Student: The target is a KH domain from heterogeneous nuclear RNP K-like protein 2 of Vanderwaltozyma polyspora, and the binder is an antibody Fv.

Target sequence: IINIRVLVTRAQCSAIIGTKGDRIKSLIENRGVRMIASNQTLPDSDERLLEIQGTSMAITKVLEDI

Starting design: VH: QVQLVQSGAEVKKPGASVKVSCKASGYTFTSYSMNWVRQATGQGLEWMGWIQPENGLTGYAQKFQGRVTMTRNTSISTAYMELSSLRSEDTAVYYCARGILRYLPYGLDYWGQGTTVTVSS VL: QSVLTQPPSVSAAPGQKVTISCSGSSSDFERFDASWYQQLPGTAPKLLIYDDDKRPSGIPDRFSGSKSGTSATLGITGLQTGDEADYYCGTDNIYNSSPFVFGGGTKLTVL

Modelled complex:
């Protein structure tokens, strides 16, 4: 089990989450990971922190999908 | 046929720890998330956290971060919640509750009978 | 962290209809998938509604759910004295650090 942090723009984060959260739910259920999106952008940025926890294999698959 | 059976009532002193167990039967333990919820007398439900039984990943409500540990033993289909540094305000009924999804803390469809934890000096 | 607001109490006569509201914060990427729970006195809670409007097997159709924006509503028609209970909404924020929260609860009195 490892934890990675990825910087994503507000637009990228919205695309990953999808309509009413459908895409992020599918990513979590299909890959067996935990995903956490920061509530706020980083200071002076439109980027947000996306945290992904899981096995290295599961995280790699999620990163390929997003 | 789905059943969640919790360990018996506990009386603890402030500063101690308590570990509550929740034995699942009637379903595939690793296919559903397991959640812990507490309720003080006359108060509302308070979600404490959850565990994904298949992989052991957990998530805790901020209020309990640093004091709660959730674990499981898949060979005996049992989930555990341990709360440390107990205070009188931790006096409550503690429930385990199954979620309808494998990896998400959602749709708490079956609940244990509750375990009363009393913290008194 | 998320807060779900419910009225503290509601009341209605047997046979009548009642609704219970549950209001959350708006979000850029947060979402309310509302679920509703009934807790009869002295018992563990019971799931009534999930995915905003779906009933588990065994829940009668006089219990209904709906959602609009960041507000969810539980509807109960044909009220019975046995419906007197506390009702909680719950929502998942599956991509948040605290992925689940309950509302404060609503006491339903059937007069």
């Amino acid at each position: 089990i490892i934890n990675i942090r990825v910087l994503v723009t507000r637009a990228q984060c919205s695309a990953i989450i999808g309509t009413k959260g459908d895409r992020i739910k599918s990513l979590i259920e299909n890959r067996g990971v935990r995903m956490i999106a920061s509530n706020q952008t980083l200071p002076d940025s439109d980027e947000r922190l996306l945290e992904i926890q899981g096995t290295s294999m599961a995280i790699t698959k999620v990163l390929e999908d997003i | 046929q789905v059943q969640l059976v919790q360990s018996g009532a506990e009386v603890k002193k402030p500063g101690a720890s308590v570990k509550v167990s929740c034995k699942a039967s009637g379903y595939t333990f690793t296919s559903y998330s397991m959640n812990w919820v507490r309720q003080a007398t006359g108060q509302g439900l308070e979600w404490m956290g959850w565990i994904q039984p298949e992989n052991g990943l957990t998530g805790y409500a901020q209020k309990f971060q640093g004091r709660v540990t959730m674990t499981r033993n898949t060979s005996i289909s049992t989930a555990y919640m341990e709360l440390s540094s107990l205070r009188s305000e931790d006096t409550a009924v503690y429930y385990c509750a199954r979620g309808i999804l494998r990896y998400l803390p959602y749709g708490l469809d079956y609940w244990g009978q509750g375990t009363t934890v009393t913290v008194s000096s | 962290q998320s807060v779900l607001t419910q009225p503290p109490s509601v009341s209605a006569a047997p046979g009548q209809k009642v609704t219970i509201s549950c209001s959350g914060s708006s979000s850029d990427f947060e979402r309310f998938d509302a679920s509703w729970y009934q807790q009869l006195p002295g018992t563990a809670p019971k799931l009534l509604i999930y995915d905003d409007d779906k009933r588990p097997s065994g829940i009668p159709d006089r219990f209904s759910g709906s959602k609009s924006g960041t507000s969810a509503t539980l509807g109960i028609t044909g009220l019975q004295t046995g419906d007197e209970a506390d009702y909680y909404c719950g929502t998942d924020n599956i991509y948040n650090s605290s992925p689940f929260v309950f509302g404060g609860g609503t006491k339903l009195t059937v007069l």

Where is the site?

Tutor: It spans a helix, neighbouring strands and loops, with both hydrophobic and charged side chains. All structures and binding effects here are computed, not measured. Numbering is sequential along each chain, and antibody residues are marked heavy or light.

Student: Heavy Leu101 rests against target Glu29, and the light Ser97 backbone hydrogen-bonds to target Arg34. Before I order heavy Leu101 to Arg with light Ser97 to Pro, does the pair hurt binding?

Tutor: No, it is predicted to help, and this becomes the working design. Heavy Arg101 stays against Glu29, while light Pro97 meets target Ile24 and Ile28. Charge complementarity and added hydrophobic contact could each contribute.

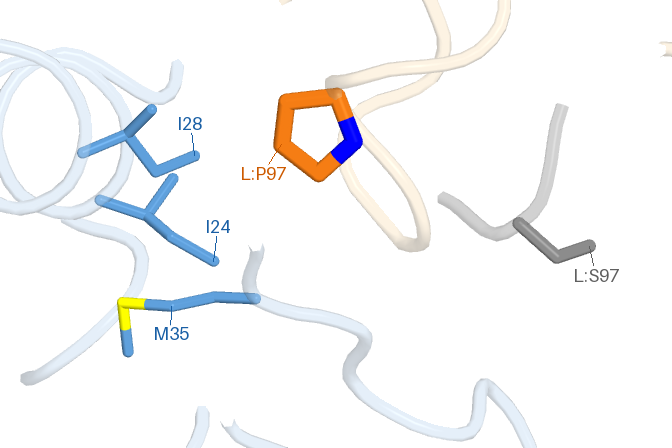
Light Ser97 to Pro, with the old binder laid onto the new pose, the old side chain gray, the new one orange, and target Ile24, Ile28 and Met35 blue. Throughout, dashed lines are the polar contacts of just the one model drawn; the text follows the consensus of the predictions, so the two can differ.

Student: Heavy Arg101 contacts target Glu29 and light Arg31 target Lys20; light Glu30 and Phe100 have no lasting contact. Would heavy Arg101 to Leu, with light Glu30 to Asp, Arg31 to Asp and Phe100 to Tyr, hurt the grip?

Tutor: Yes, it would weaken predicted binding, so the working design stays. Heavy Leu101 still meets Glu29, both new aspartates only graze the target around Lys20, and light Tyr100 makes no stable contact. Losing the positive charge near Glu29 may matter, but no mutation is isolated.

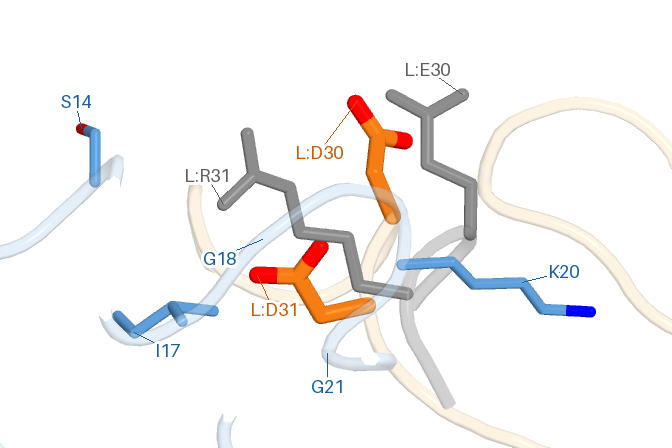
Light Arg31 to Asp and Glu30 to Asp, near target Ile17, Lys20 and Gly21.

Student: Heavy Asn55 hydrogen-bonds to the target Gly32 backbone, and heavy Tyr103 covers target Ile28, Glu29 and Gly32. Light Arg31 meets target Lys20, and light Asp33 forms a salt bridge with target Lys25. What do heavy Asn55 to Lys and Tyr103 to Trp, plus light Arg31 to Gln and Asp33 to Thr, do to the interaction?

Tutor: They loosen it greatly in the prediction and are dropped. Heavy Trp103 keeps the old contacts, but heavy Lys55 and light Gln31 and Thr33 only brush the target. The lost hydrogen bond and salt bridge are plausible causes.

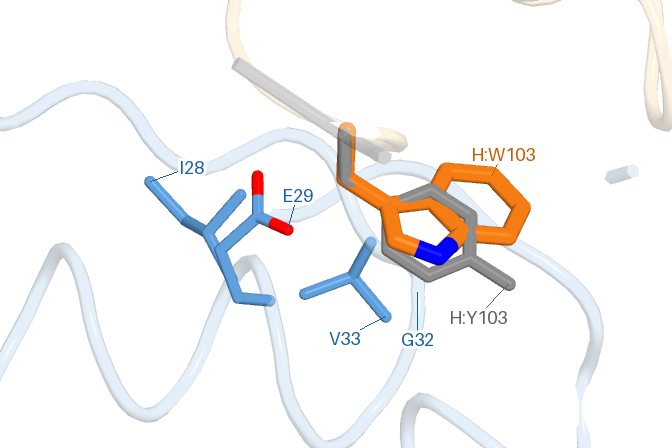
Heavy Tyr103 to Trp, beside target Ile28, Glu29 and Gly32.

Student: Heavy Leu104 lies against target Lys25, Ile28 and Glu29, and light Arg31 against target Lys20. Would heavy Leu104 to Val with light Arg31 to Asn be a gain or a loss?

Tutor: A large predicted loss, so neither is kept. This candidate cannot be placed reliably on the target, leaving no contacts to explain the result.

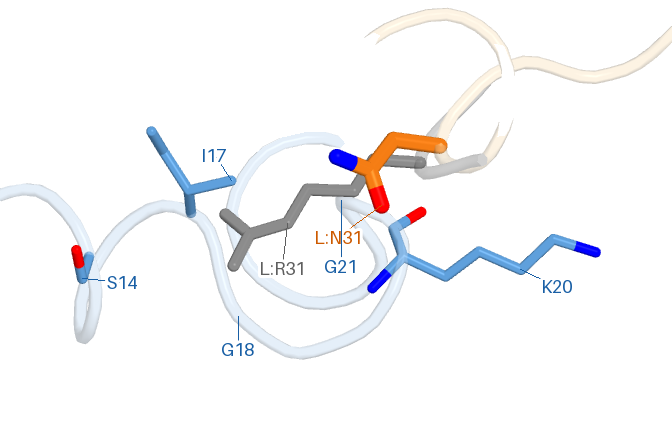
Light Arg31 to Asn, with target Ile17, Lys20 and Gly21.

Student: Light Tyr95 contacts target Ile17, Ala37 and Asn39, light Phe32 skims target Lys25, and heavy Gln52 and light Pro56 lack stable contacts. Before I order heavy Gln52 to Ala with light Phe32 to Met, Pro56 to Ala and Tyr95 to Phe, does binding suffer?

Tutor: No, predicted binding improves, and all four enter the working design. Light Phe95 keeps those neighbours without the backbone hydrogen bond to Ala37, and the other three still contribute little contact. Light Arg31 gains target Ile17 and a hydrogen bond to target Ser14, so the loops may settle better, though no single mutation can take credit.

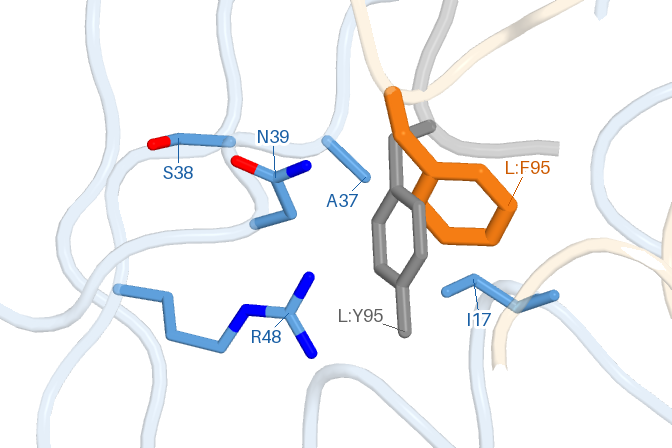
Light Tyr95 to Phe, beside target Ile17, Ala37 and Asn39.

Student: Heavy Tyr103 now meets target Glu29 and Gly32, and light Phe95 target Ile17, Ala37 and Asn39. Would heavy Tyr103 to Thr with light Phe95 to Val hurt the grip?

Tutor: Yes, modelled binding weakens sharply, and both rings stay. Heavy Thr103 adds hydrogen bonds to target Ile28 and Glu29, but light Val95 retains only Asn39. The new polar contacts apparently cannot replace the broad aromatic surfaces.

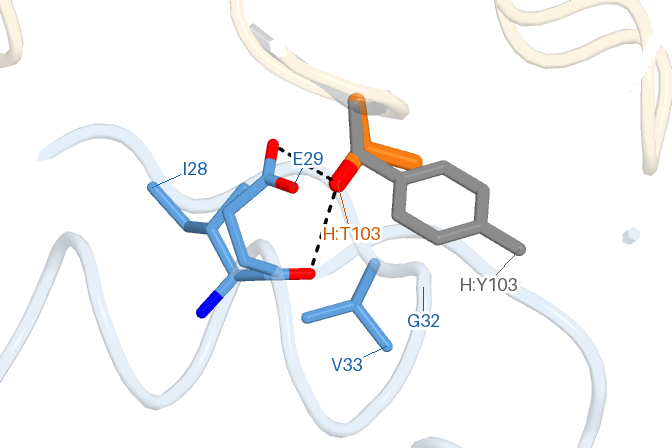
Heavy Tyr103 to Thr, near target Ile28, Glu29 and Gly32.

Student: Heavy Leu57 nestles against target Ile1, Val33 and Gln53, and light Asp92 forms a salt bridge with target Lys25. Say what heavy Leu57 to Val with light Asp92 to Ser does.

Tutor: It loosens the computed interaction and is set aside. Heavy Val57 contacts target Arg34 instead, and light Ser92 loses the bridge. Shorter hydrophobic reach, lost charge or both could be responsible.

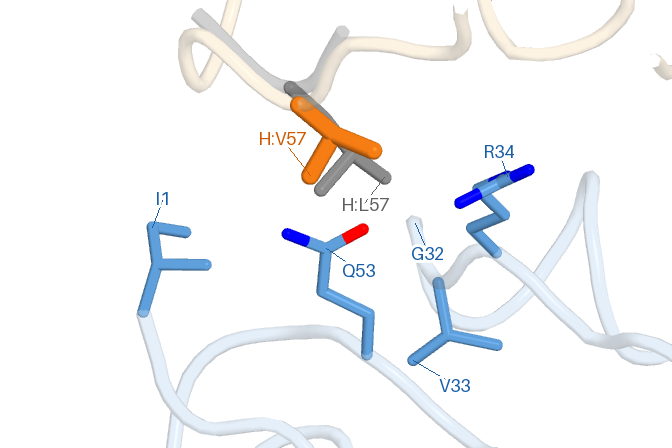
Heavy Leu57 to Val, with target Ile1, Val33, Arg34 and Gln53.

Student: Heavy Leu57 and light Asp92 thus keep those partners, while heavy Arg101 and the heavy Arg102 backbone engage target Glu29. Would heavy Leu57 to Gln, Arg101 to Lys and Arg102 to His, with light Asp92 to Lys, be a gain or a loss?

Tutor: A large predicted loss, and the working design stands. No trustworthy pose emerges, so repulsion between light Lys92 and target Lys25 is only a guess.

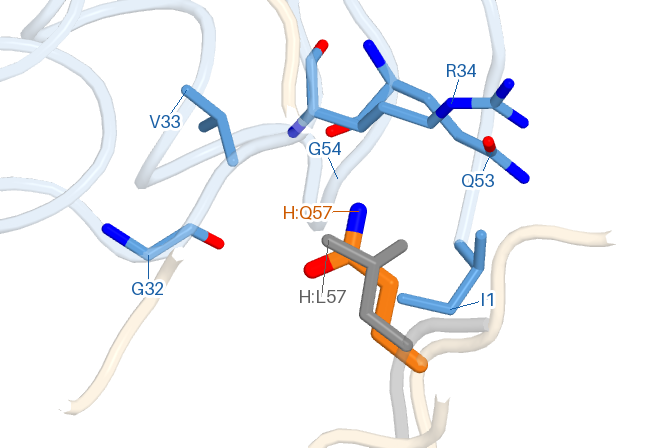
Heavy Leu57 to Gln, laid onto the earlier design's pose, near target Ile1, Val33 and Gln53.

Student: Light Asn96 only grazes target Arg34 and Ile36. Before I put light Asn96 to Gly on the order sheet, does it hurt?

Tutor: No, it is predicted to be essentially neutral, and is not adopted. Light Gly96 still brushes Ile36, and the old side chain probably contributes little.

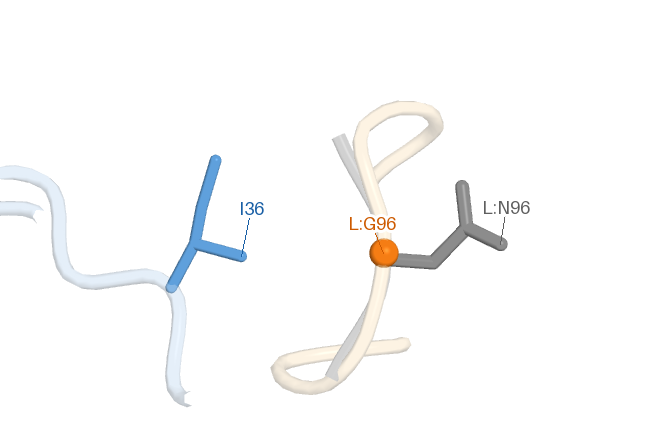
Light Asn96 to Gly, beside target Ile36.

Student: Heavy Leu104 covers target Lys25, Ile28 and Glu29. Would heavy Leu104 to Asn hurt the grip?

Tutor: Yes, it is expected to weaken binding, so leucine stays. Heavy Asn104 preserves a backbone hydrogen bond to Glu29 but loses the packing. A small polar amide probably suits Ile28 and the carbon stems of Lys25 and Glu29 poorly.

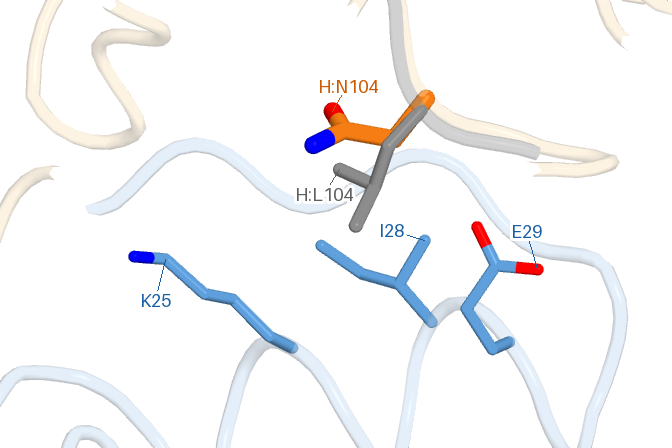
Heavy Leu104 to Asn, with target Lys25, Ile28 and Glu29.

Student: Heavy Tyr103 lies over target Glu29 and Gly32. What does heavy Tyr103 to Asn do to the interaction?

Tutor: It loosens the predicted interaction and is not kept. Heavy Asn103 retains those neighbours and adds target Ile28 and a hydrogen bond to the Glu29 backbone, but heavy Leu104 loses its hold on Glu29. The ring may help position the adjacent residue.

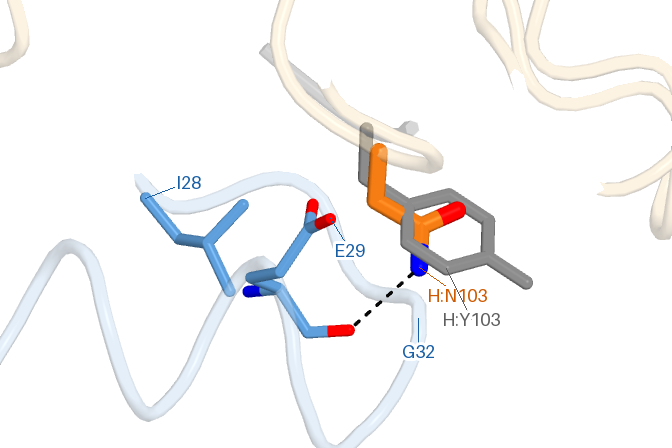
Heavy Tyr103 to Asn, beside target Ile28, Glu29 and Gly32.

Student: Heavy Asn55 bonds to target Gly32, and the light Pro97 backbone to target Arg34. Light Glu30 skims target Lys20, and light Phe95 meets target Ile17, Ala37 and Asn39. Is heavy Asn55 to Asp, with light Glu30 to Pro, Phe95 to Arg and Pro97 to Leu, a gain or a loss?

Tutor: A large computed loss, so none carries forward. Light Arg95 hydrogen-bonds to Ala37 and Asn39 but leaves Ile17, and heavy Asp55 loses the Gly32 bond. Light Leu97 adds target Ile36, while light Pro30 still skims Lys20. Putting a charge near hydrophobic Ile17 is one possible cost among several.

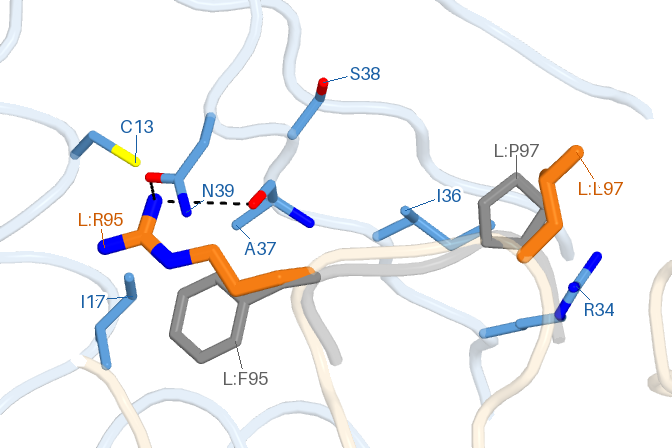
Light Phe95 to Arg and Pro97 to Leu, near target Ile17, Arg34, Ile36, Ala37 and Asn39.

Student: Heavy Leu104 still sits on target Lys25, Ile28 and Glu29. Before I order heavy Leu104 to Tyr, does it hurt binding?

Tutor: No, predicted binding is about the same, and leucine remains. Heavy Tyr104 covers the same residues without the backbone bond to Glu29. Set beside asparagine, this suggests that packing matters more here than that bond.

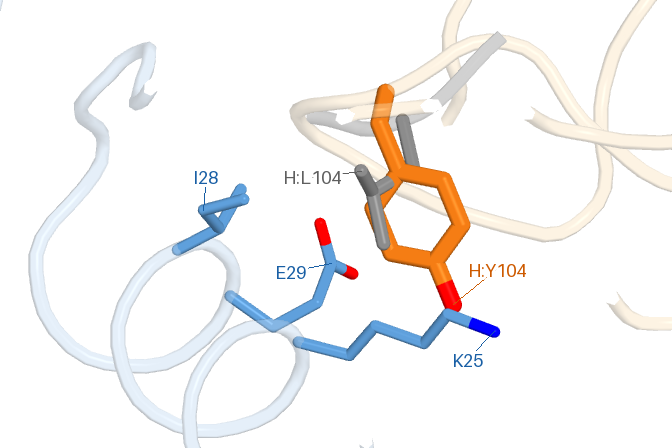
Heavy Leu104 to Tyr, beside target Lys25, Ile28 and Glu29.

Student: Light Arg31 contacts target Ser14, Ile17, Lys20 and Lys25, and light Phe95 target Ile17, Ala37 and Asn39. Would light Arg31 to Tyr with light Phe95 to Tyr hurt the grip?

Tutor: No, modelled binding holds steady, and the working design is unchanged. Light Tyr31 loses only the Ser14 hydrogen bond, and light Tyr95 adds target Ser38. Both seem tolerated, though opposing effects could cancel.

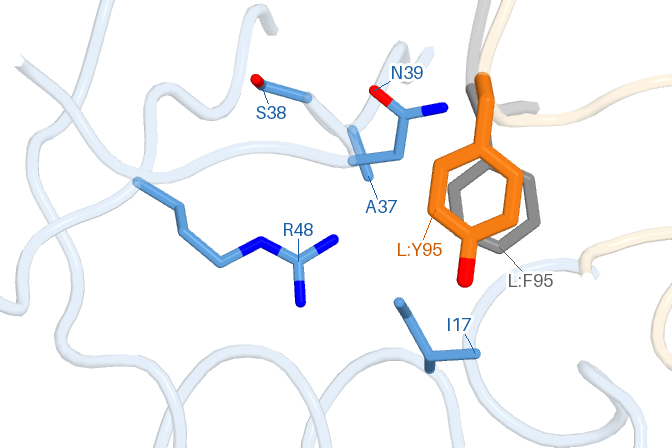
Light Phe95 to Tyr, with target Ile17, Ala37, Ser38 and Asn39.

Student: Light Arg31 therefore still bonds to target Ser14 and Lys25 and rests on Ile17 and Lys20. Say what light Arg31 to Asp does alone.

Tutor: It tightens the predicted interaction and joins the working design. Light Asp31 trades the Ser14 bond for one to the target Gly21 backbone, keeping the rest, and light Ile94 gains target Lys25. A negative charge probably suits the nearby lysines. The earlier loss involving this mutation may reflect its companions or the different background.

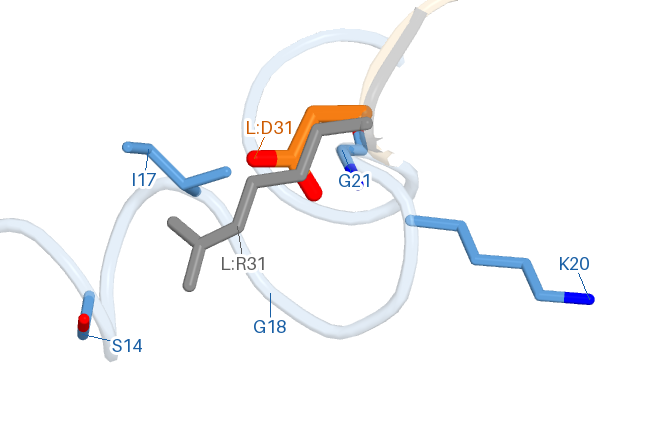
Light Arg31 to Asp, near target Ser14, Ile17, Lys20 and Gly21.

Student: Heavy Gly59 hardly reaches target Arg34, and heavy Arg101 leans on target Glu29. Would heavy Gly59 to Leu with heavy Arg101 to Asn be a gain or a loss?

Tutor: A large predicted loss, and both are discarded. Heavy Leu59 presses on Arg34, heavy Asn101 still meets Glu29, and light Asp52 gains a salt bridge with target Lys20. However, light Asp31 and Ile94 both lose target Ile17, and the bond to target Gly21 disappears. Added bulk may shift the antibody, or the lost positive charge may matter.

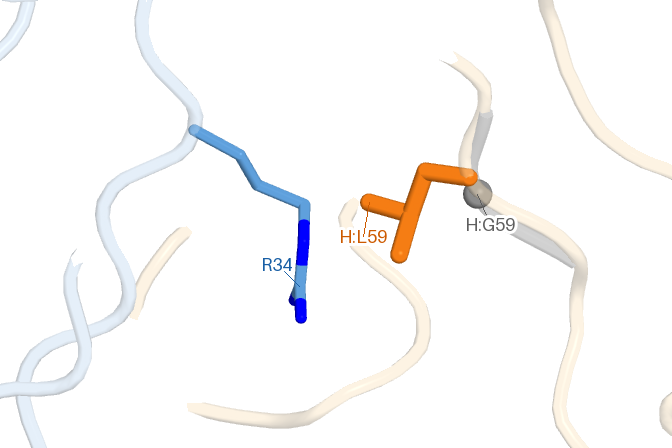
Heavy Gly59 to Leu, beside target Arg34.

Student: Heavy Asn55 bonds to target Gly32, heavy Arg101 meets target Glu29, light Asp92 pairs with target Lys25, and light Ser98 grazes target Arg34. Before I order heavy Asn55 to Val and Arg101 to Asn, with light Asp92 to Glu and Ser98 to Gln, do they hurt?

Tutor: Yes, predicted binding suffers badly, so none is kept. Light Glu92 preserves the salt bridge and heavy Asn101 the Glu29 contact, but heavy Val55 loses the Gly32 bond and light Gln98 has no steady partner. Light Asp31 and Ile94 again leave target Ile17. Both candidates containing heavy Asn101 show this, which implicates it without isolating it.

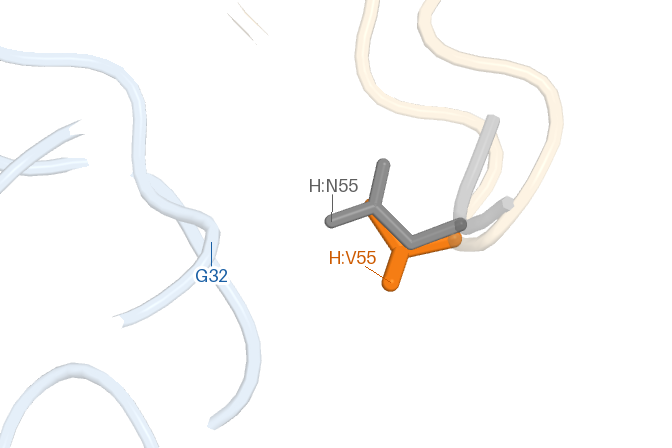
Heavy Asn55 to Val, near target Gly32.

Student: Which design is best overall?

Tutor: The one carrying heavy Gln52 to Ala and Leu101 to Arg, with light Arg31 to Asp, Phe32 to Met, Pro56 to Ala, Tyr95 to Phe and Ser97 to Pro. It is predicted to bind far better than the start, with moderate confidence in its interface.

Final design: VH: QVQLVQSGAEVKKPGASVKVSCKASGYTFTSYSMNWVRQATGQGLEWMGWIAPENGLTGYAQKFQGRVTMTRNTSISTAYMELSSLRSEDTAVYYCARGIRRYLPYGLDYWGQGTTVTVSS VL: QSVLTQPPSVSAAPGQKVTISCSGSSSDFEDMDASWYQQLPGTAPKLLIYDDDKRASGIPDRFSGSKSGTSATLGITGLQTGDEADYYCGTDNIFNPSPFVFGGGTKLTVL

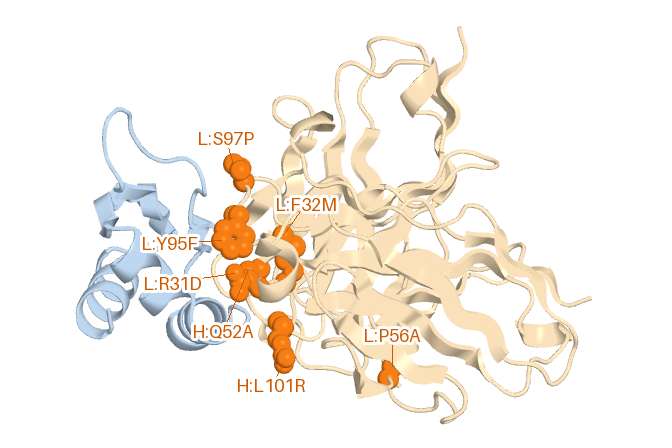
The final complex, with the target pale blue, the binder pale orange and side chains that differ from the start as orange spheres.

Student: What does this target want from a binder?

Tutor: The predictions favor acidic side chains facing target Lys20 and Lys25: aspartate at light 31, the only gain traced to one mutation, and salt bridges from light 33 and 92. They favor leucine or tyrosine at heavy 104 against the helix, and tyrosine at heavy 103. With less certainty, because mutations come in groups, they favor an aromatic ring at light 95 by target Ile17, proline at light 97, leucine at heavy 57, asparagine at heavy 55 for the target Gly32 backbone, and arginine at heavy 101 near target Glu29.

They argue against small polar residues at heavy 103 and 104 and, more tentatively, against bulk at heavy 59 or positive charge at light 92 or 95. An extra hydrogen bond is a poor trade in these predictions when the surrounding packing is lost.